Questions and answers on a minibinder for the regulator immR

The target is the bacterial HTH-type transcriptional regulator immR, possibly shown here as a single domain.

Target sequence: MKYKVKIQELRKEKGLSQQELADKLNISQMMISKYENKSIDPSLERLVEIASILDVSLDELVEFNKIHDKYSKEIKNKW
Starting minibinder: SPPPTLSHREKERIILQVLPDADAMTDDQLYEKARALVRERLAANSPEPPSDDAINEYVLRIMSFLPEERLPRVFAVMKRRRA

Predicted complex (target, then binder):
Amino acid sequence: MKYKVKIQELRKEKGLSQQELADKLNISQMMISKYENKSIDPSLERLVEIASILDVSLDELVEFNKIHDKYSKEIKNKW
Amino acid sequence: SPPPTLSHREKERIILQVLPDADAMTDDQLYEKARALVRERLAANSPEPPSDDAINEYVLRIMSFLPEERLPRVFAVMKRRRA
Repeated sequence: MKYKVKIQELRKEKGLSQQELADKLNISQMMISKYENKSIDPSLERLVEIASILDVSLDELVEFNKIHDKYSKEIKNKW
Repeated sequence: SPPPTLSHREKERIILQVLPDADAMTDDQLYEKARALVRERLAANSPEPPSDDAINEYVLRIMSFLPEERLPRVFAVMKRRRA
């Protein structure tokens, strides 16, 4: 996966337990734990659901690596 | 007039329309589909046609969710097709 997913950080900021987030997604708490420790990568559909439940944008949920920053700057500055 | 934008939800909708099927598409097909959807939505959000730069900025944001090795190949398509 080329980006970090900030599920734990944002879940805690919104005051939700792992169980509470799991309940809202209709999945097990163990699955939330696996997302947060990076054992399993969420699908794009799951990430959009999590972003909706946490009331954040997908861009807030995800941190992109340096390759994205490189191409974004090329478009803005010298494309 | 200010440049047109996509809301976060509009961008997420396009992501889900395009990227789940990315493995079944060539880099050109993937770019063309994403570009068409971005262009359509930006045009709906403003009376003026969107610029290619505005379109490609959003396409890049969407393509950032691709596997790391595929993003440079799609970016190369974008560079070859810029107007």

Every structure and binding result below is computed rather than measured, so experiments might tell a different story.

Q: How is the predicted favourability of binding affected by Phe65→Tyr? The parent sequence, meaning the best design so far, is at this point the starting minibinder. Its Phe65, on helix 3, packs against target residues Tyr3, Leu44, Leu58, Val62 and Phe64.

A: It goes up, and the change joins the parent sequence. Tyr65 keeps all five packing contacts and adds a hydrogen bond to the target's Asp59. A likely reason is that tyrosine keeps the aromatic ring for the greasy pocket while its hydroxyl gives the nearby acid a polar partner.

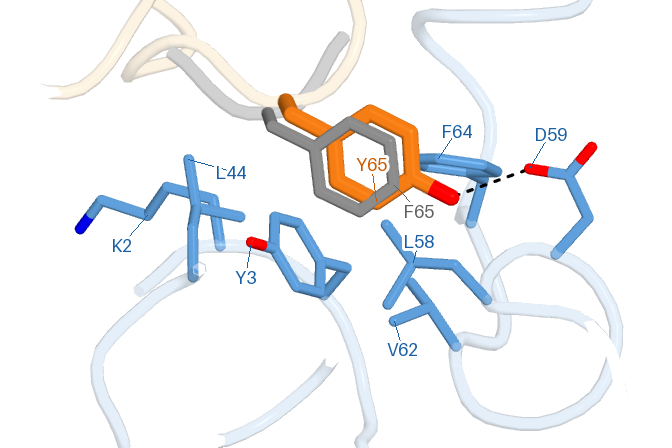
Phe65→Tyr, with the old side chain in gray, the new one in orange and target residues including Tyr3, Leu44, Leu58, Asp59, Val62 and Phe64 in blue. Throughout, dashed lines are the polar contacts of just the one model drawn; a bond that most other predictions lack is treated as absent in the text.

Q: I'm worried that Leu60→Asp might wreck binding. Should I be? Leu60 is a helix 3 residue of the binder that packs on the target's Tyr71 and Ile75.

A: Yes, binding is predicted to worsen, and by a large margin, so the parent sequence is kept. Asp60 holds no steady contact with the target, and the binder's Lys79 also loses its salt bridge to the target's Glu74. Probably a charged, shorter side chain is a poor replacement for leucine beside Tyr71 and Ile75.

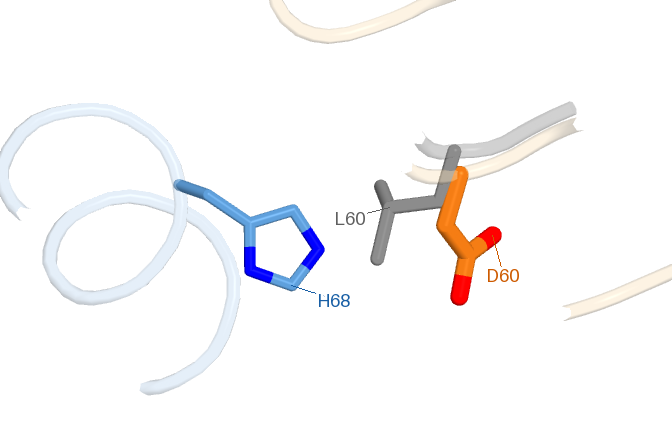
Leu60→Asp near the target's His68, with the old binder laid onto the new pose.

Q: Would swapping the parent sequence for the Leu19→Gln candidate improve our predicted hit against the target? Leu19 sits on helix 1 and packs on the target's Leu44.

A: No, the model calls it a setback, and the parent sequence stands. Gln19 still rests on Leu44, but two contacts elsewhere disappear: the binder's Tyr65 leaves Tyr3, and its Glu68 leaves Ile67. One plausible reason is that a polar amide suits a leucine neighbour less well than another greasy side chain does.

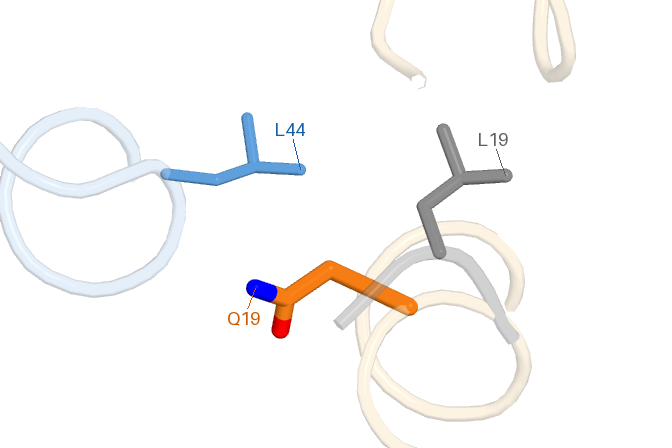
Leu19→Gln beside the target's Leu44.

Q: I would be grateful to learn whether the Tyr65→Glu/Phe75→Lys candidate is expected to keep, gain or lose binding to the target. Tyr65 packs on Tyr3, Leu44, Leu58, Val62 and Phe64 and hydrogen-bonds to Asp59. Phe75, on helix 4, packs on the target's Tyr71, Glu74 and Trp79.

A: It is likely to lose binding, with a large predicted drop, and neither change is kept. The model gives no dependable placement for either new side chain, so there are no new contacts to read. Both changes put a charge where an aromatic ring had been packing, which may be the trouble. Because they come together, the loss can't be divided between them.

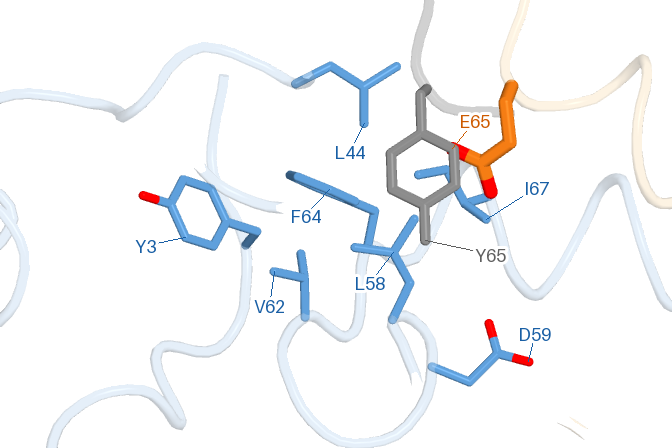
Tyr65→Glu, one of this candidate's two changes, with target residues including Tyr3, Leu44, Leu58, Asp59, Val62 and Phe64.

Q: What is the predicted binding outcome of Glu68→Asp? Glu68, on helix 4, packs on the target's Lys2 and Ile67 and hydrogen-bonds to its Asn65.

A: No meaningful shift, so the parent sequence keeps its glutamate. Asp68 still packs on Lys2 and bonds to Asn65, but no longer reaches Ile67. Elsewhere, the binder's Arg9 gains a hydrogen bond to the backbone of the target's Val56. Aspartate is shorter but carries the same negative charge, which probably explains why the contacts with Lys2 and Asn65 survive.

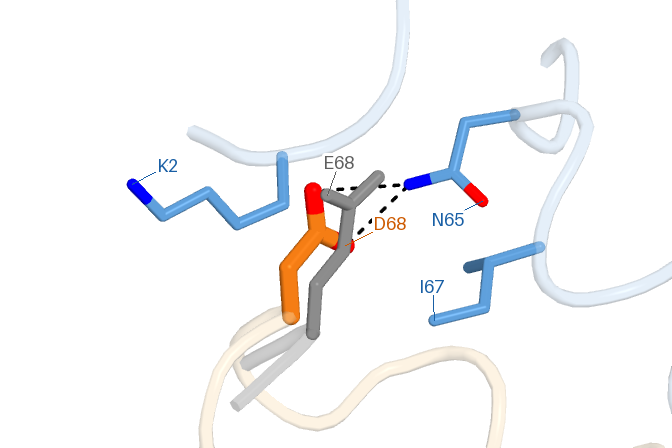
Glu68→Asp with the target's Lys2, Asn65 and Ile67.

Q: Predict the consequence of Arg82→Leu for target engagement. Arg82 lies near the end of helix 4, where it packs on the target's Trp79.

A: Probably no change in engagement, and the arginine stays in the parent sequence. Leu82 packs on Trp79 just as Arg82 does. It seems that covering the tryptophan matters more here than carrying a positive charge.

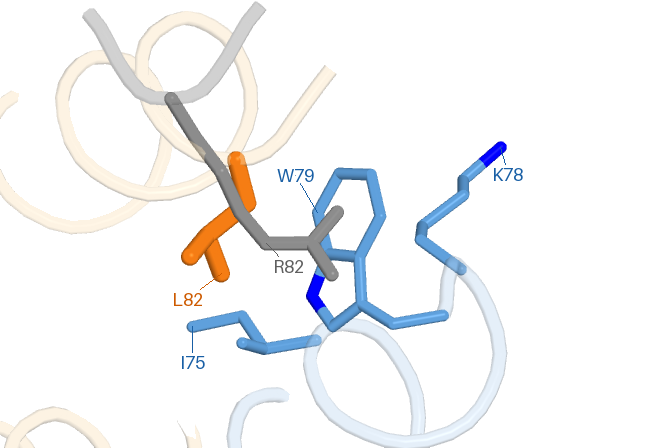
Arg82→Leu with the target's Ile75, Lys78 and Trp79.

Q: How does the modelled favourability of binding respond to Lys11→Ile/Tyr65→Thr? Lys11, on helix 1, forms a salt bridge with the target's Asp59. Tyr65 hydrogen-bonds to that same Asp59 and packs on Tyr3, Leu44, Leu58, Val62 and Phe64.

A: It goes down, far down, and the parent sequence is unchanged. Neither new side chain can be placed with confidence. Isoleucine has no charge to pair with Asp59, and threonine has no ring to fill the pocket, so either loss could plausibly hurt. This candidate alone can't say which matters more.

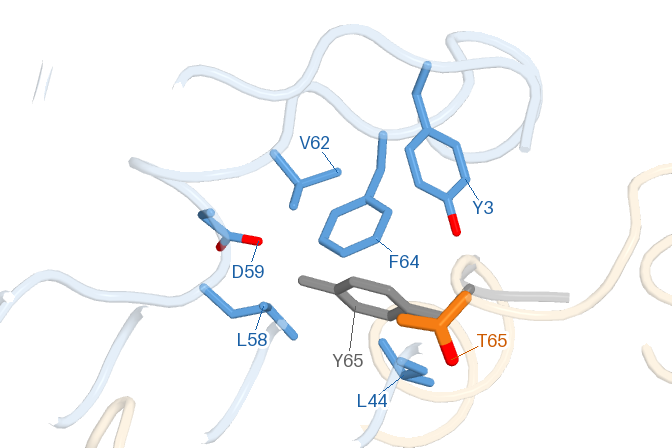
Tyr65→Thr, one of this candidate's two changes, with the target's Tyr3, Leu44, Leu58, Asp59, Val62 and Phe64.

Q: Might Arg61→Ser wreck binding, and should I be worried about it? Arg61 is on helix 3 and only grazes the target's His68.

A: No, the change is predicted to enhance binding, and it is carried forward into the parent sequence. Ser61 touches His68 as lightly as the arginine did, and the binder's Glu68 loses its packing on Ile67. Nothing in these contacts accounts for the gain, so its cause is best left open.

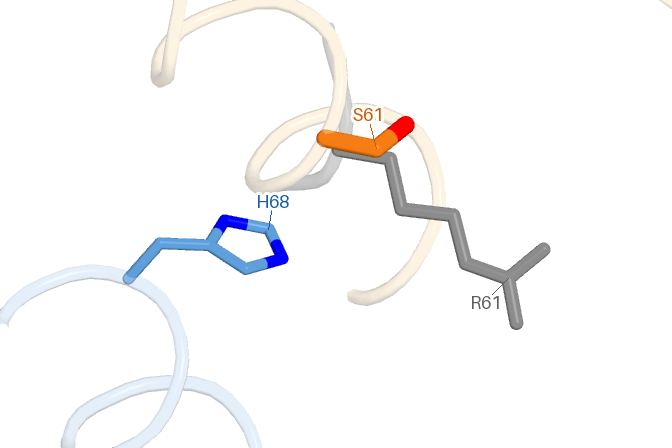
Arg61→Ser close to the target's His68.

Q: Would trading the parent sequence for the Glu12→Asp candidate give a better predicted hit? Glu12, on helix 1, packs on the target's Val48 and Leu58, and its side chain hydrogen-bonds to the backbone of Leu58.

A: No, it is a setback, and a large one by the model's reckoning. The parent sequence keeps Glu12. Asp12 retains the hydrogen bond and the packing on Leu58 but loses Val48, and the binder's Tyr65 drops its contact with Leu44. There are gains too: Ile15 packs on Leu58, and the backbones of the binder's Ser64 and Leu66 hydrogen-bond to the target's Lys2. They evidently don't compensate. The charge is unchanged, so the shorter reach of aspartate is the likeliest culprit.

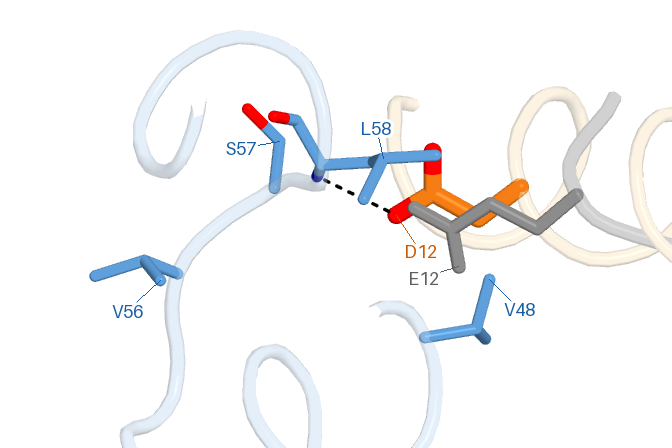
Glu12→Asp with the target's Val48, Val56, Ser57 and Leu58.

Q: Is the Glu12→Tyr candidate expected to keep, gain or lose binding to the target? The parent's Glu12 still packs on Val48 and Leu58 and bonds to the backbone of Leu58.

A: It is likely to lose binding, again by a large predicted margin, and it is not adopted. The model finds no trustworthy position for Tyr12. Tyrosine is bulkier than glutamate and lacks its negative charge, and either difference could make it a poor fit.

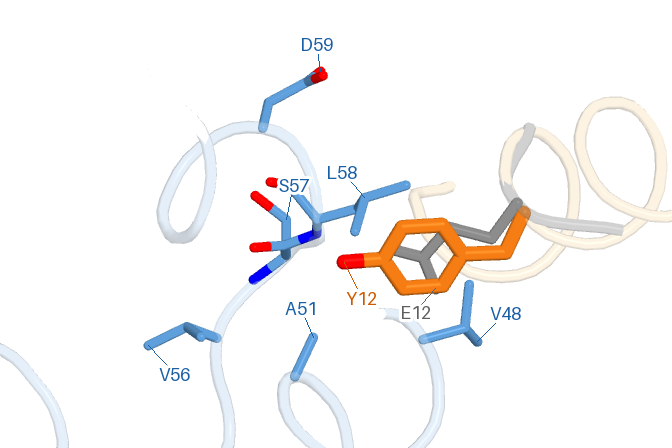
Glu12→Tyr laid onto the earlier design's pose, with target residues including Val48, Ala51, Leu58 and Asp59.

Q: What binding outcome does the model give for Lys11→Glu? Lys11 is the helix 1 residue that forms a salt bridge with the target's Asp59.

A: A reduction, and a large one, so the lysine remains. Glu11 has no reliable modelled placement. The simplest inference concerns charge: the change replaces an attraction to Asp59 with a repulsion between two negative groups.

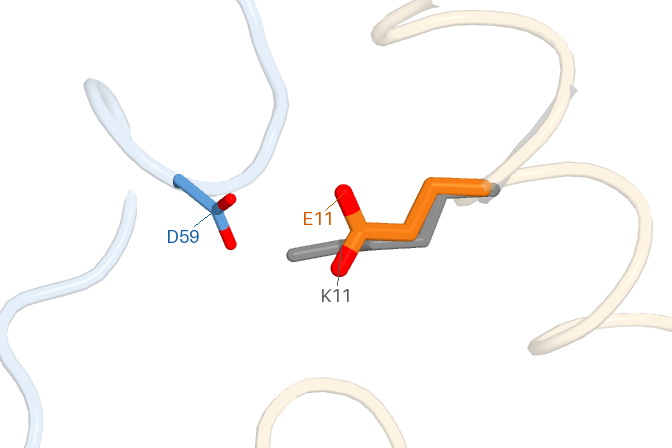
Lys11→Glu laid onto the earlier design's pose, with the target's Asp59.

Q: Predict what Leu60→Val/Phe75→Tyr does to target engagement. Leu60 packs on the target's Tyr71, Ser72 and Ile75, while Phe75 packs on Tyr71, Glu74, Ile75 and Trp79.

A: Probably no change in engagement, and the parent sequence stays as it is. Val60 now packs only on Ile75, and Tyr75 only on Tyr71. In exchange, the binder's Glu68 packs on Ile67 and its Leu71 on His68. Those gains may offset the losses, though the pair can't show what each change does alone. Both do keep the general character of the residue they replace, greasy at 60 and aromatic at 75.

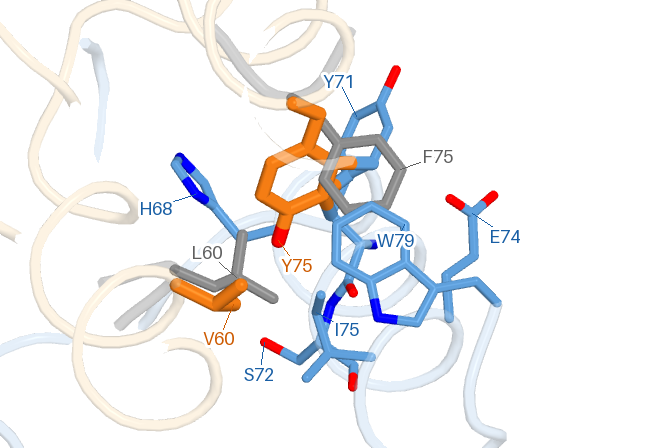
Leu60→Val and Phe75→Tyr with the target's His68, Tyr71, Ser72, Glu74, Ile75 and Trp79.

Q: How is the predicted favourability of binding altered by Asp53→Phe/Leu60→Phe? Asp53, on helix 3, makes only marginal contact with the target's Trp79. Leu60, on the same helix, packs on Tyr71, Ser72 and Ile75.

A: It goes up, and both changes enter the parent sequence. Phe53 packs on Ile75 and Lys76, which aspartate did not touch. Phe60 keeps all of leucine's contacts and adds His68, although the binder's Ser64 gives up its own packing there. Larger aromatic surfaces probably cover more of this patch, but the gain belongs to the pair and can't be credited to either change.

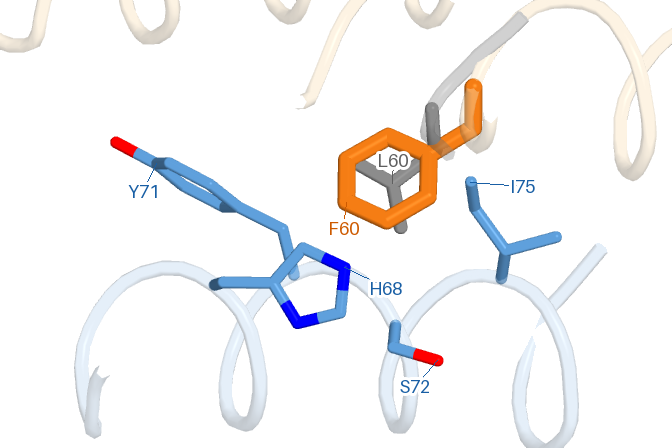
Leu60→Phe, one of this candidate's two changes, with the target's His68, Tyr71, Ser72 and Ile75.

Q: I'm uneasy that Phe53→Leu/Tyr65→Thr might ruin binding. Should I be? Phe53 packs on the target's Ile75 and Lys76. Tyr65 packs on Tyr3, Leu44, Leu58, Val62 and Phe64 and hydrogen-bonds to Asp59.

A: Yes, binding is predicted to worsen greatly, and the parent sequence holds. Neither Leu53 nor Thr65 settles into a pose the model trusts. Threonine is much smaller than tyrosine and has no ring, so an underfilled pocket is one reasonable suspicion. Still, the two changes are not separated here, and the share due to Leu53 is unknown.

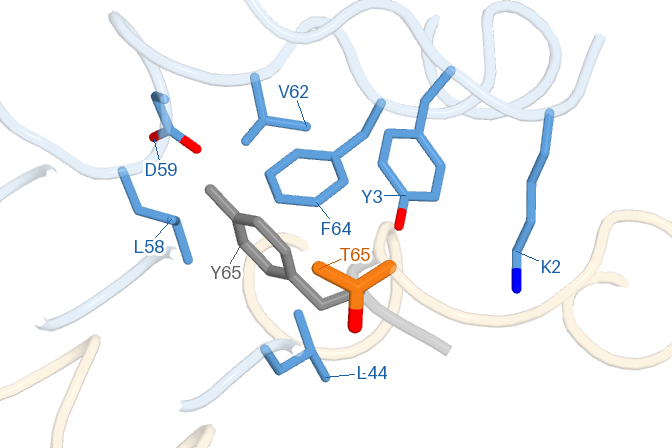
Tyr65→Thr, one of this candidate's two changes, with target residues including Tyr3, Leu44, Leu58, Asp59, Val62 and Phe64.

Q: Would replacing the parent sequence with the Phe60→Tyr candidate improve the predicted hit? Phe60 packs on the target's His68, Tyr71, Ser72 and Ile75.

A: No, it is a predicted setback, and phenylalanine stays. Tyr60 still packs on Tyr71, Ser72 and Ile75, and its side chain gains hydrogen bonds to the backbones of His68 and Ser72, but the packing on His68 is gone. On contacts alone this looks like a fair trade, so they don't explain the result. Perhaps a polar hydroxyl costs more in this greasy spot than its new bonds return.

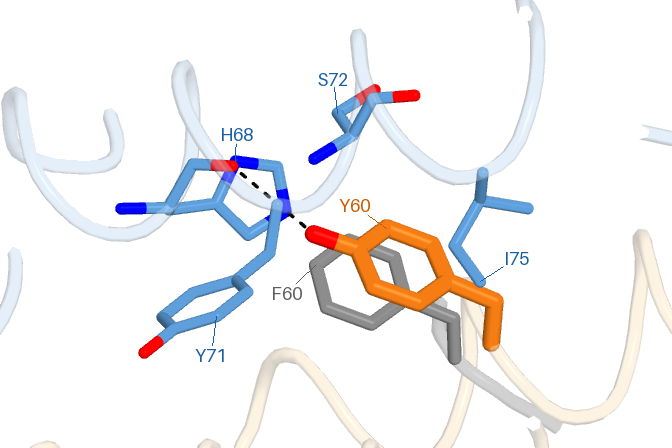
Phe60→Tyr with the target's His68, Tyr71, Ser72 and Ile75.

Q: Should the Arg82→Val candidate be expected to keep, gain or lose binding to the target? Arg82 packs on the target's Trp79 from helix 4.

A: It is likely to lose binding, and the arginine is retained. Val82 packs on Lys78 and Trp79, and the binder's Phe53 also reaches Trp79. However, Phe75 and Lys79 both let go of that tryptophan. Valine is short, so it may cover the ring less well than arginine, or than the leucine that made no predicted difference here earlier.

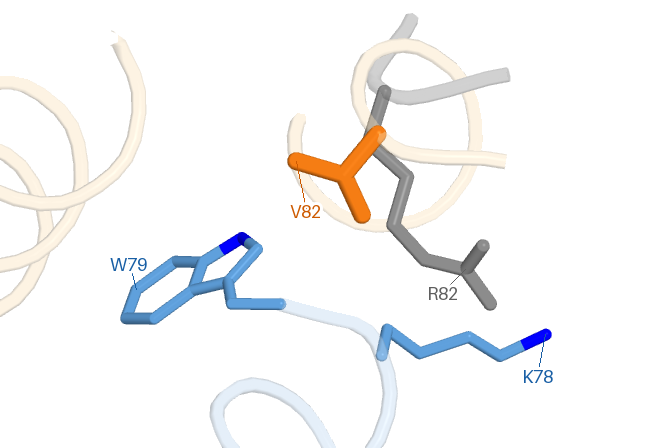
Arg82→Val with the target's Lys78 and Trp79.

Q: What is the modelled binding outcome of Lys11→Tyr? Lys11 still holds its salt bridge with the target's Asp59.

A: A reduction, and a large one, so the parent sequence keeps Lys11. Tyr11 does engage Asp59, both packing on it and hydrogen-bonding to it. What it can't supply is a positive charge to balance the acid, which is the probable shortfall.

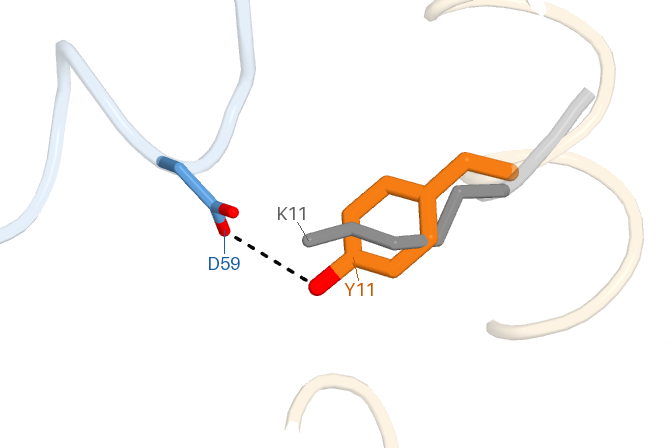
Lys11→Tyr with the target's Asp59.

Q: Predict the effect of Glu12→Trp/Arg82→Met on target engagement. Glu12 packs on Val48 and Leu58 and bonds to the backbone of Leu58, while Arg82 packs on Trp79.

A: Probably much weaker engagement, and the parent sequence is left unchanged. Neither new side chain has a pose worth relying on. Tryptophan is large and uncharged, so it may fit no better than tyrosine did at position 12. The effect of Met82 can't be isolated from this pair.

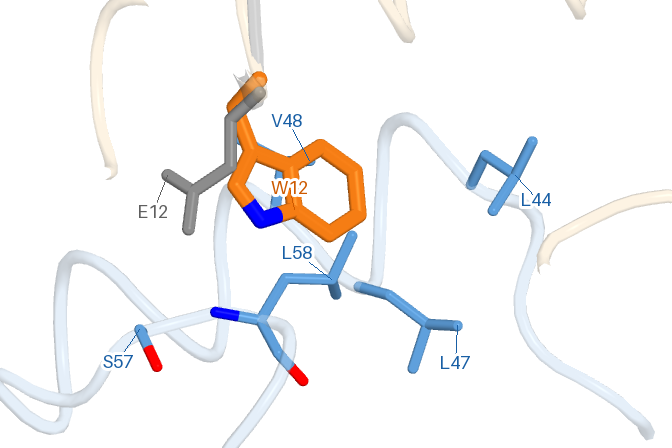
Glu12→Trp laid onto the earlier design's pose, with target residues including Leu44, Leu47, Val48 and Leu58.

The best design overall is therefore the parent sequence as it now stands, carrying Asp53→Phe, Leu60→Phe, Arg61→Ser and Phe65→Tyr. It is predicted to bind far better than the starting minibinder.

Final design: SPPPTLSHREKERIILQVLPDADAMTDDQLYEKARALVRERLAANSPEPPSDFAINEYVFSIMSYLPEERLPRVFAVMKRRRA

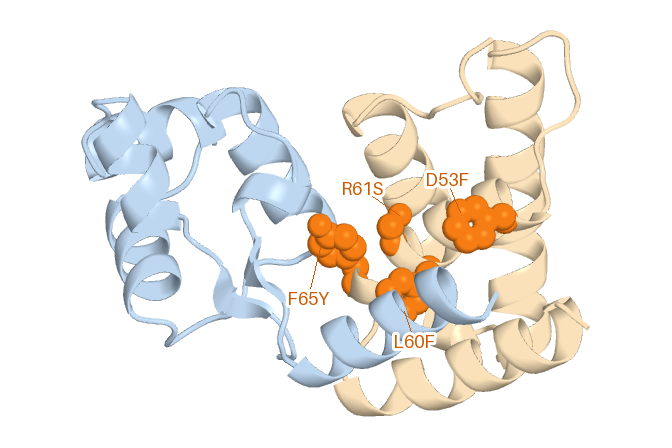
The whole final complex, with the target in pale blue, the binder in pale orange and the side chains that differ from the start as orange spheres.

Q: What do the predictions favor in a binder for this target?

A: On helix 1, they favor a positive charge at position 11, facing the target's Asp59. Glutamate and tyrosine each fare far worse there. Position 12 favors glutamate itself: aspartate keeps the charge and tyrosine adds bulk, yet both are predicted to cost a great deal. Position 19 favors a greasy residue against Leu44 over a polar glutamine.

On helix 3, position 65 favors an aromatic side chain in the pocket formed by Tyr3, Leu44, Leu58, Val62 and Phe64, with tyrosine ahead of phenylalanine. Glutamate and threonine appear there only in failing pairs, so the case against them is strong but not isolated. Position 60 favors a greasy side chain against Tyr71 and Ile75. Aspartate is heavily penalized and tyrosine is a step down from phenylalanine. Phenylalanine at 53 and 60 helps as a pair, with the credit unassigned. Serine is preferred to arginine at 61, for reasons the contacts don't reveal.

On helix 4, position 68 accepts either acid near Lys2. Position 82 needs enough length to cover Trp79: arginine and leucine do equally well, and valine falls short. An aromatic residue at 75 looks sensible beside Tyr71, though it was only ever changed along with another position.

The things to avoid are a negative charge facing Asp59, charged groups in the greasy patches, and the assumption that a new hydrogen bond always repays the packing it replaces.